Changing an antibody against a helix-hairpin-helix protein

The target was a helix-hairpin-helix domain-containing protein from Thiomicrorhabdus: MNKSYDTLQSVPGIGPKISQKLHRLGIHHPQDLCGQDPQNLYDSYQKLVGHPVDRCLLYVFRCAVYYCETAEPEAERLKWWFWKDQRETESNPN

Starting antibody Fv, numbered sequentially along each chain: VH: EVQLQESGPSLVKPSQTLSLTCSVTGDSVKSRAWSWIRKFPGNKLEYMGYIAYRGGTFYHPSLKSRISITRDTSKNQYYLQLNSVTTEDTATYYCASVRLEVWGAGTTVTVSS VL: DIVLTQSPATLSVTPGDSVSLSCRASQSGLLQYHWYQQKSHESPRLLIKYIDTRASGIPSRFSGSGSGTDFTLSINSVETEDFGMYFCQQRKGSLYTFGGGTKLEIK

Structure prediction before any mutation:
């Protein structure tokens, strides 16, 4: 691969509406998602629009960042619903 | 725990190509995006660029004509190549994760005849 | 081009003093502002991410604040281990920009 990705909509889970939201966050190309914190993108978007937003957007952001950072992504992890919140586990790494 | 270690020459002559290696342990080089940063004499930091397999590469505009960042997943390493160096490229070079949360120890490179 | 201006360039203090370090960006990076500490002969260490969130293992005497293009790192009751360089950093898109740094030194 000699070139940057040319559109956000090539990223799993990103259609025209979500691409537009990412543009408002300063994300214009797939490579701009590398190193992004999905929680911070979601929080930033809520601050930008001034109201709570459905958590599905966070799950889409989690999937998108994973896809853009991973050389050989697992197919099951390319489904945005894979990234839903899990039940609390006993081993929180914090 | 992820650990990063830079390796390469400590002295490079002007007009030559600087080549550095970052060895990654505790994580796969293919699972994240990875960066090169340098610190000049006088404590000025410059972000050089990153490599992300799906997102391609990003290079700082001032370096775009001279820099290449590549990786070898079989060796779990990624690389910096900086062409046509001058004495102004004398710096300590760091590899780091793209969020800059994990840094290598740094390697000092002097460009001098 | 984006410029992050840090002030003061050097700050001389006595251990126990509380200090504030300033970072001003020429363009907004929304919430993408971070602070790093670099002591002599060490690699940079992430202190504060996303304006006000302490990184893992960072003592509570460090805090961040700010909005728009003006950001502050505060150190409440400076300890001897805190002397060194402090850098702010912005990410906008894929462009990472560091400030020129503030040197925190013993008076």
């Amino acid at each position: 691969m000699n070139k940057s990705y040319d559109t956000l909509q090539s990223v799993p889970g990103i259609g025209p509406k979500i691409s537009q939201k990412l543009h408002r966050l300063g994300i214009h190309h797939p490579q701009d998602l590398c190193g992004q914190d999905p929680q911070n993108l979601y929080d930033s978007y809520q601050k930008l629009v001034g109201h709570p937003v459905d958590r599905c957007l966070l799950y889409v952001f989690r999937c998108a960042v994973y896809y853009c950072e991973t050389a050989e992504p697992e197919a099951e992890r390319l489904k945005w619903w894979f990234w839903k919140d899990q039940r609390e586990t006993e081993s929180n790494p914090n | 725990e992820v650990q990063l270690q830079e390796s390469g020459p400590s002295l490079v002559k002007p007009s030559q190509t600087l080549s550095l290696t970052c060895s990654v342990t505790g994580d796969s080089v293919k699972s994240r995006a990875w960066s090169w940063i340098r610190k000049f004499p006088g404590n000025k930091l410059e972000y050089m660029g990153y490599i992300a397999y799906r997102g391609g590469t990003f290079y700082h505009p001032s370096l775009k004509s001279r820099i290449s960042i590549t990786r070898d997943t079989s060796k779990n390493q990624y690389y910096l190549q900086l062409n046509s160096v001058t004495t102004e490229d004398t710096a300590t070079y760091y590899c780091a994760s793209v969020r800059l949360e994990v840094w290598g120890a740094g390697t000092t490179v002097t460009v001098s005849s | 081009d984006i410029v992050l201006t840090q002030s003061p360039a050097t700050l001389s203090v006595t251990p126990g003093d509380s200090v504030s370090l300033s970072c001003r960006a020429s363009q907004s990076g929304l919430l993408q502002y971070h602070w790093y500490q670099q002591k002599s002969h060490e690699s940079p260490r992430l202190l504060i991410k996303y304006i006000d969130t302490r990184a893992s293992g960072i003592p509570s005497r460090f805090s961040g604040s700010g909005s728009g293009t003006d950001f502050t790192l505060s150190i409440n009751s400076v300890e001897t281990e805190d002397f060194g360089m402090y850098f702010c950093q912005q990410r906008k898109g894929s462009l990472y920009t560091f400030g020129g740094g503030t040197k925190l030194e013993i008076k």

Every structure here was computed, and every statement about binding comes from those predictions, with nothing measured.

The first trial changed heavy-chain Tyr53 to Lys and light-chain Arg91 to Lys. Predicted binding was far weaker, with no reliable placement of the antibody. Tyr53 had rested against target Ala71, and Arg91 had hydrogen-bonded to the backbone of target Asp32 and Cys34. Lysine keeps arginine's charge but lacks its broad hydrogen-bonding head, although either change could have been responsible.

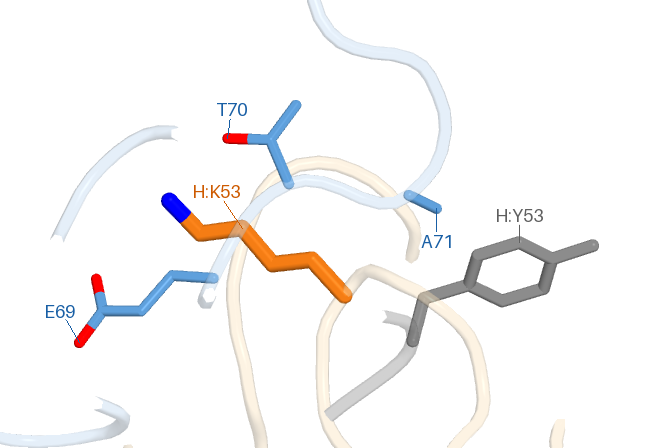
Heavy-chain Tyr53 to Lys near target Glu69, Thr70 and Ala71, with the old side chain gray, the new one orange and the target blue. These views use one predicted model apiece and draw its polar contacts as dashes; the discussion ignores those that don't recur across predictions.

Changing heavy-chain Tyr53 to Leu and Arg54 to Ala weakened the modelled interaction. Leu53 traded target Ala71 for Glu69 and Thr70. Arg54 had touched target Tyr5, Tyr67 and Pro73, whereas alanine made no lasting contact, probably for lack of reach.

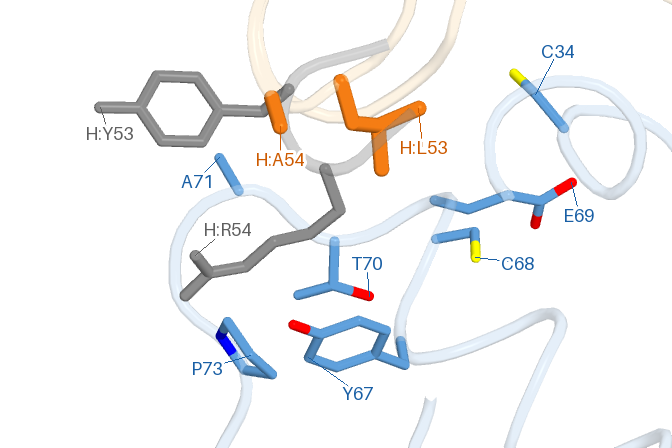
Heavy-chain Arg54 to Ala and Tyr53 to Leu near target Tyr67, Ala71 and Pro73.

Light-chain Tyr50 to His with Gly93 to Tyr was predicted to destabilize the complex greatly, leaving its arrangement uncertain. Tyr50 had lain against target Asp37 and Asn40, while Gly93 grazed target Gly26, Asp32 and Gln36. The smaller histidine may have lost packing, or the added tyrosine may have crowded the target.

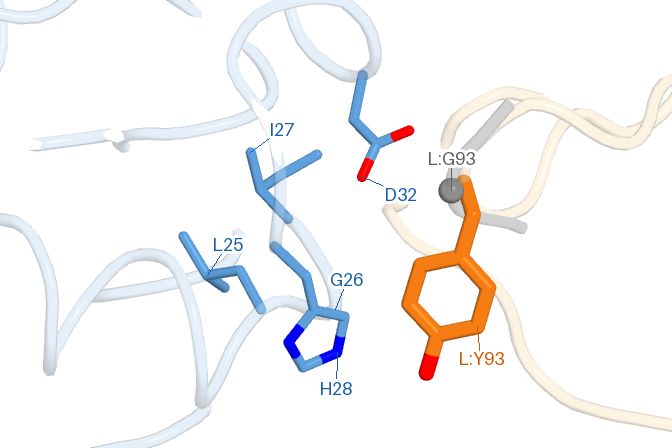
Light-chain Gly93 to Tyr near target Gly26, His28 and Asp32.

With heavy-chain Arg54 to Lys and light-chain Gly93 to Tyr, predicted binding fell sharply. No dependable structure emerged. The recurrence of Tyr93 cast suspicion on it, without clearing the lysine.

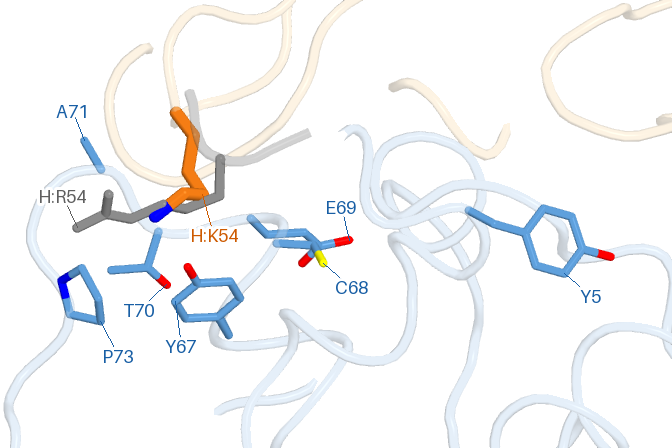
Heavy-chain Arg54 to Lys near target Tyr5, Tyr67 and Pro73.

Heavy-chain Arg32 to Lys and light-chain Ser94 to Asn together made the modelled interaction much weaker, and the binding geometry was unresolved. Arg32 had only brushed target Glu69, while Ser94 had hydrogen-bonded to target Asp32. Both replacements were chemically mild, and the contacts did not explain so large a loss.

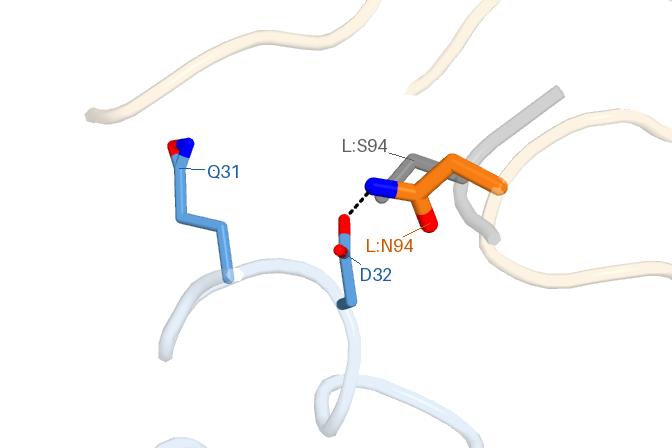
Light-chain Ser94 to Asn near target Gln31 and Asp32.

The next trial changed light-chain Gly93 to Glu and Ser94 to Thr. Predicted binding was greatly reduced, with no trustworthy complex. Glutamate may have repelled the nearby target Asp32, or threonine's extra methyl may have disturbed the hydrogen bond that serine made to it.

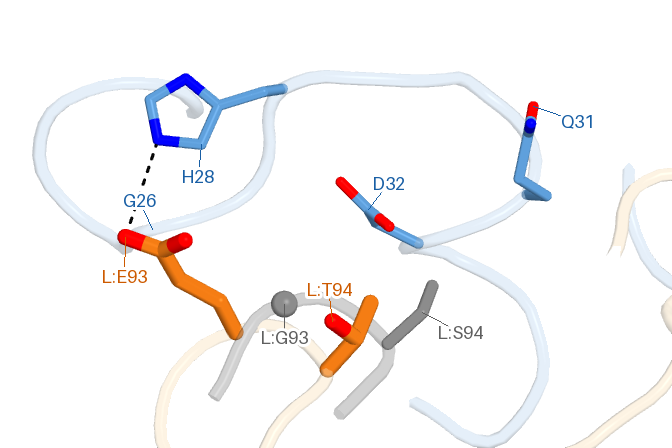
Light-chain Gly93 to Glu and Ser94 to Thr near target Gly26 and Asp32.

Light-chain Leu95 to Glu alone was predicted to destabilize the complex. Neither residue held a steady target contact, so the effect was presumably indirect. Heavy-chain Tyr53 gained contacts, but heavy-chain Lys30 lost its salt bridge to target Glu72, and packing on target Cys34 and Lys47 was lost.

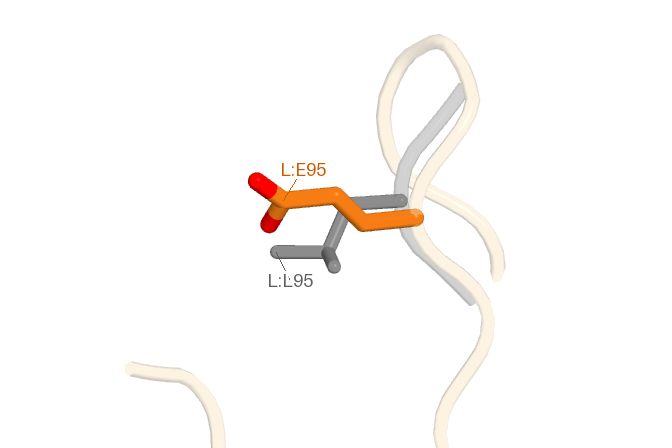
Light-chain Leu95 to Glu, with no target residue close enough to draw.

When heavy-chain Ala52 was changed to Pro, predicted binding improved, and this became the best design so far. Alanine had packed against target Cys34, whereas proline only skimmed Gln31 and Cys34. Heavy-chain Tyr50 also lost its Cys34 packing, but heavy-chain Arg99 gained a salt bridge to target Glu69. Proline restricts the backbone, so it may have helped by setting the loop's shape.

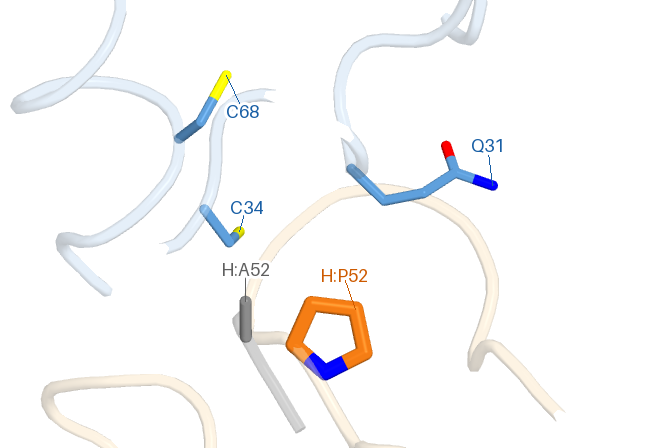
Heavy-chain Ala52 to Pro near target Gln31, Cys34 and Cys68.

On this Pro52 background, light-chain Gly93 to Ser and Tyr96 to Val left predicted binding far weaker. Ser93 made hydrogen bonds to target Gly26, Asp32 and Gln36, and position 96 had no steady contact before or after. However, light-chain Arg91 lost both its bonds to the target backbone, and heavy-chain Arg99 lost its bond to target Gly35. The new contacts apparently could not replace these.

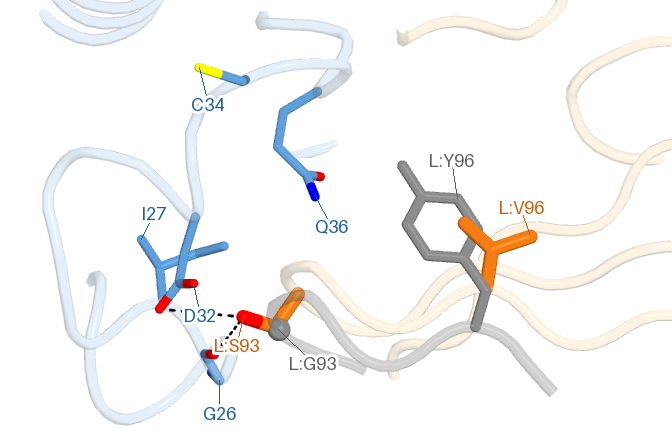
Light-chain Gly93 to Ser and Tyr96 to Val near target Gly26, Asp32 and Gln36.

The modelled interaction got weaker with heavy-chain Arg54 to Glu and light-chain Ser94 to Asn. In the best design so far, Arg54 hydrogen-bonded to the backbone of target Tyr67 and Thr70. Glutamate, which cannot donate such bonds when charged, merely grazed target Ala71. Asn94 kept a hydrogen bond to target Asp32 but lost the one made through its own backbone.

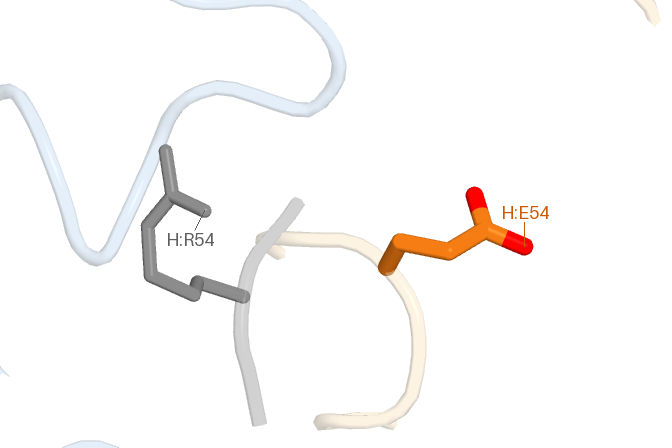
Heavy-chain Arg54 to Glu, with the old binder laid onto the new pose and no target residue close enough to draw.

Heavy-chain Tyr53 to Phe left predicted binding essentially unchanged and was not kept. The ring still lay against target Ala71, although contact with Thr70 and a hydrogen bond to the Ala71 backbone disappeared. The hydroxyl therefore seemed dispensable.

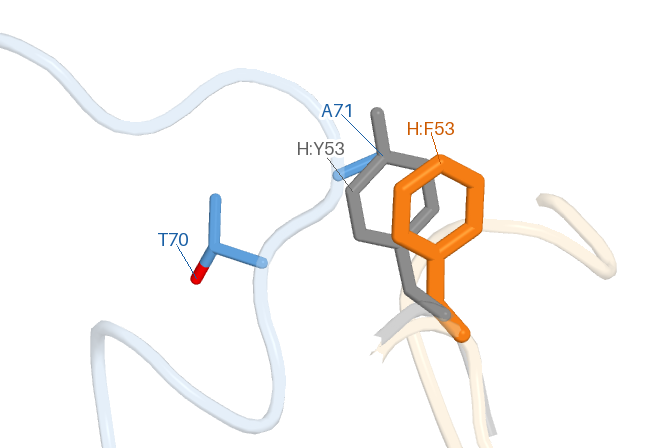
Heavy-chain Tyr53 to Phe near target Thr70 and Ala71.

Pairing heavy-chain Arg99 to Ile with light-chain Gly93 to Ser was predicted to destabilize the complex severely, and the antibody could not be placed reliably. Isoleucine could supply neither arginine's hydrogen bonds to the backbone of target Gly35 and Gln36 nor its salt bridge to Glu69. Ser93 may also have contributed.

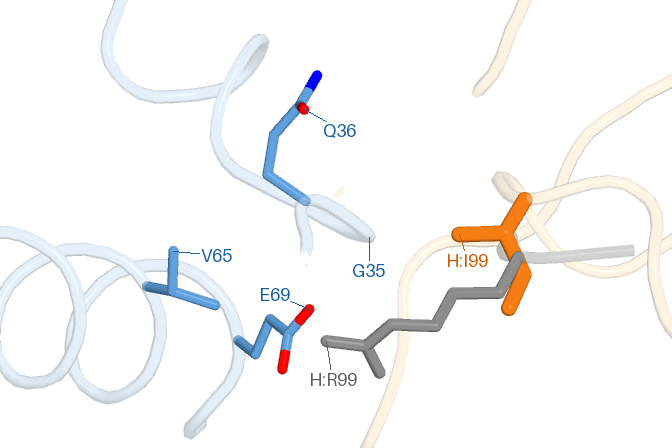
Heavy-chain Arg99 to Ile near target Gly35, Gln36 and Glu69.

After heavy-chain Lys30 was changed to Arg, predicted binding stayed about the same, so lysine remained. In this background lysine only brushed target Ala71 and Glu72, and arginine only Ala71, consistent with a peripheral position.

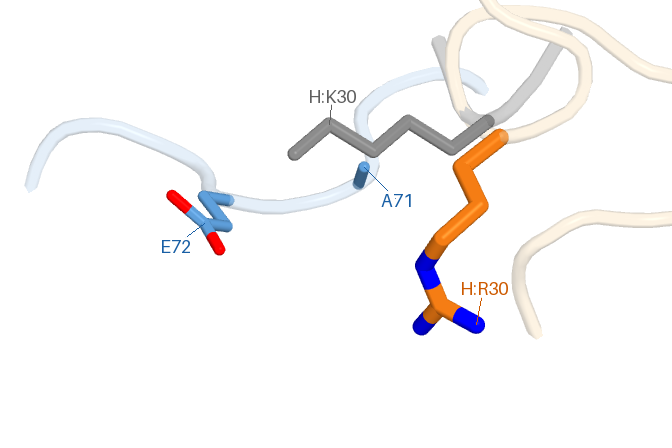
Heavy-chain Lys30 to Arg near target Ala71 and Glu72.

Heavy-chain Arg54 to Trp with light-chain Gln32 to Ser reduced predicted binding. Tryptophan packed against target Tyr5, Pro30, Gln31, Cys34 and Cys68 but lost arginine's bonds to the target backbone. The shorter Ser32 gave up a hydrogen bond to target Gln36 and just reached Asn40. Broader packing apparently did not repay the polar losses.

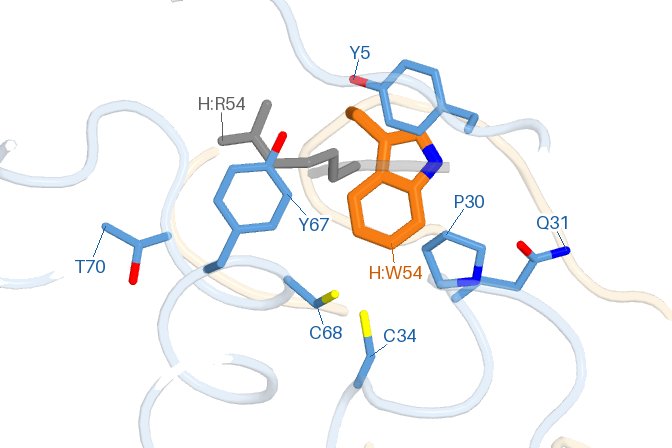
Heavy-chain Arg54 to Trp near target Tyr5, Pro30, Gln31, Cys34 and Cys68.

Light-chain Arg91 to His, made alone, weakened the modelled interaction drastically and gave no credible arrangement. Histidine is shorter and mostly uncharged, so it probably could not reproduce arginine's bonds to the backbone of target Asp32 and Cys34.

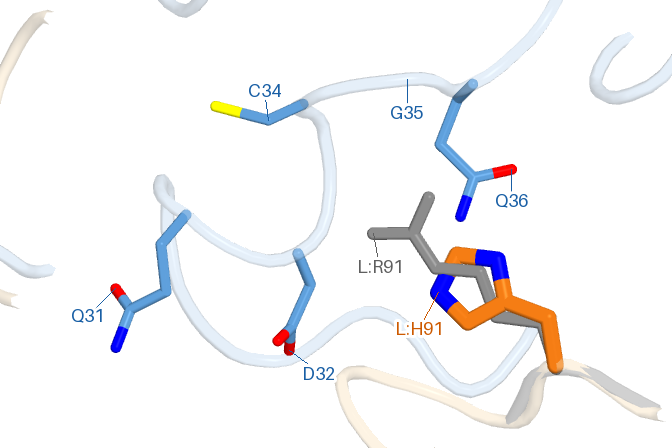
Light-chain Arg91 to His near target Asp32 and Cys34, with the variant laid onto the earlier design's pose.

With heavy-chain Arg99 to Lys and light-chain Ser94 to Thr, predicted binding was much weaker and the structure uncertain. Lysine kept the charge suited to target Glu69 but may not have reached the Gly35 and Gln36 backbone at the same time. Thr94 could equally have upset the bonds to target Asp32.

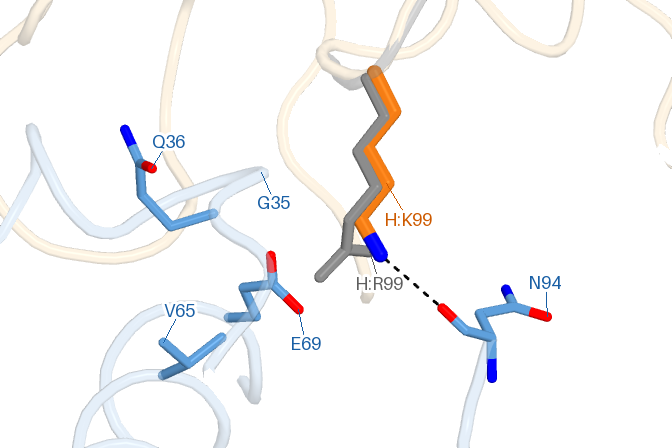
Heavy-chain Arg99 to Lys near target Gly35, Gln36 and Glu69.

Changing light-chain Arg91 to Ser was predicted to destabilize the complex greatly, again without a dependable placement. Serine can donate a hydrogen bond but was probably too short to reach target Asp32 and Cys34. Together with the histidine result, this marked Arg91 as an anchor.

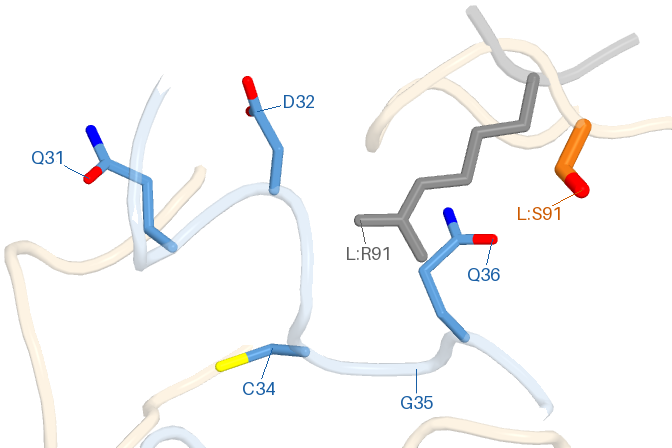
Light-chain Arg91 to Ser near target Asp32 and Cys34.

Heavy-chain Tyr53 to Phe with light-chain Leu31 to Gln made predicted binding stronger, and both were kept. Phe53 stayed against target Ala71. Leucine had packed on target Ser44 and Lys47, and glutamine retained only Lys47. Because Phe53 alone had been neutral, the gain likely came from the glutamine or the pairing. A polar amide may suit these polar neighbours, though no new bond at either position explained the gain.

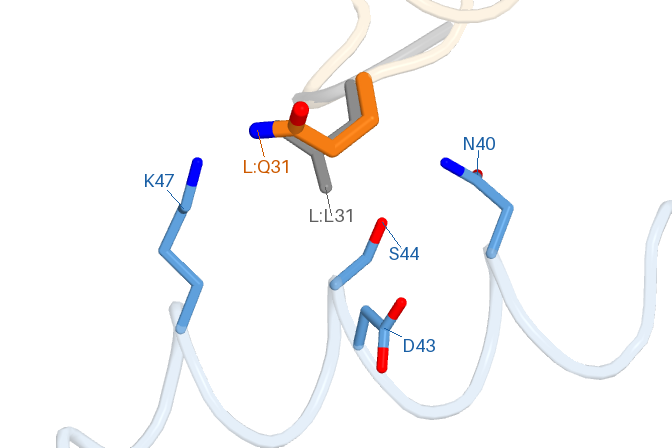
Light-chain Leu31 to Gln near target Asn40, Asp43, Ser44 and Lys47.

This was the best design overall, carrying heavy-chain Pro52 and Phe53 and light-chain Gln31. Its predicted binding was stronger than that of the starting antibody, and its interface was modelled with moderate confidence.

Final sequences: VH: EVQLQESGPSLVKPSQTLSLTCSVTGDSVKSRAWSWIRKFPGNKLEYMGYIPFRGGTFYHPSLKSRISITRDTSKNQYYLQLNSVTTEDTATYYCASVRLEVWGAGTTVTVSS VL: DIVLTQSPATLSVTPGDSVSLSCRASQSGLQQYHWYQQKSHESPRLLIKYIDTRASGIPSRFSGSGSGTDFTLSINSVETEDFGMYFCQQRKGSLYTFGGGTKLEIK

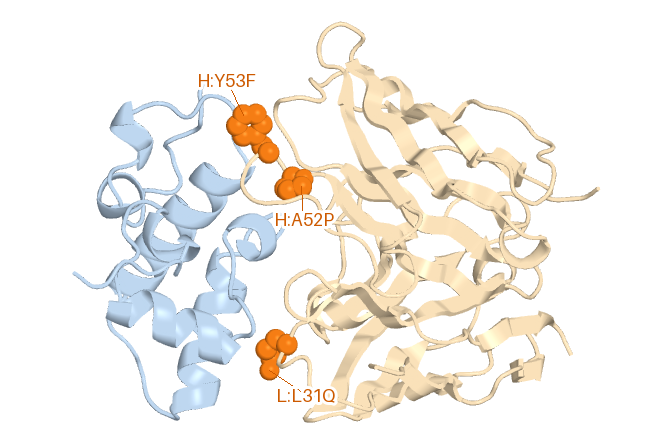
The whole final complex, with the target pale blue, the antibody pale orange and the side chains that differ from the start as orange spheres.

Against this target, the predictions favored long arginine side chains that donate hydrogen bonds to its backbone. The clearest case was light-chain Arg91, at target Asp32 and Cys34. Heavy-chain Arg99, at target Gln36 and Glu69, and Arg54, at target Tyr67, Thr70 and Ala71, also appeared important, although they were replaced only in paired changes.

Around these anchors, the predictions favored heavy-chain proline at 52, an aromatic ring at 53 against target Ala71, and light-chain glutamine at 31 beside target Lys47. The best design also retained light-chain Gln32 for its bond to target Gln36, Tyr50 against target Asp37 and Asn40, and the small Gly93 and Ser94 beside target Asp32. The changes to avoid were replacing the arginines, even with lysine, putting glutamate at light-chain 95 and, less certainly, enlarging light-chain 93 or 94.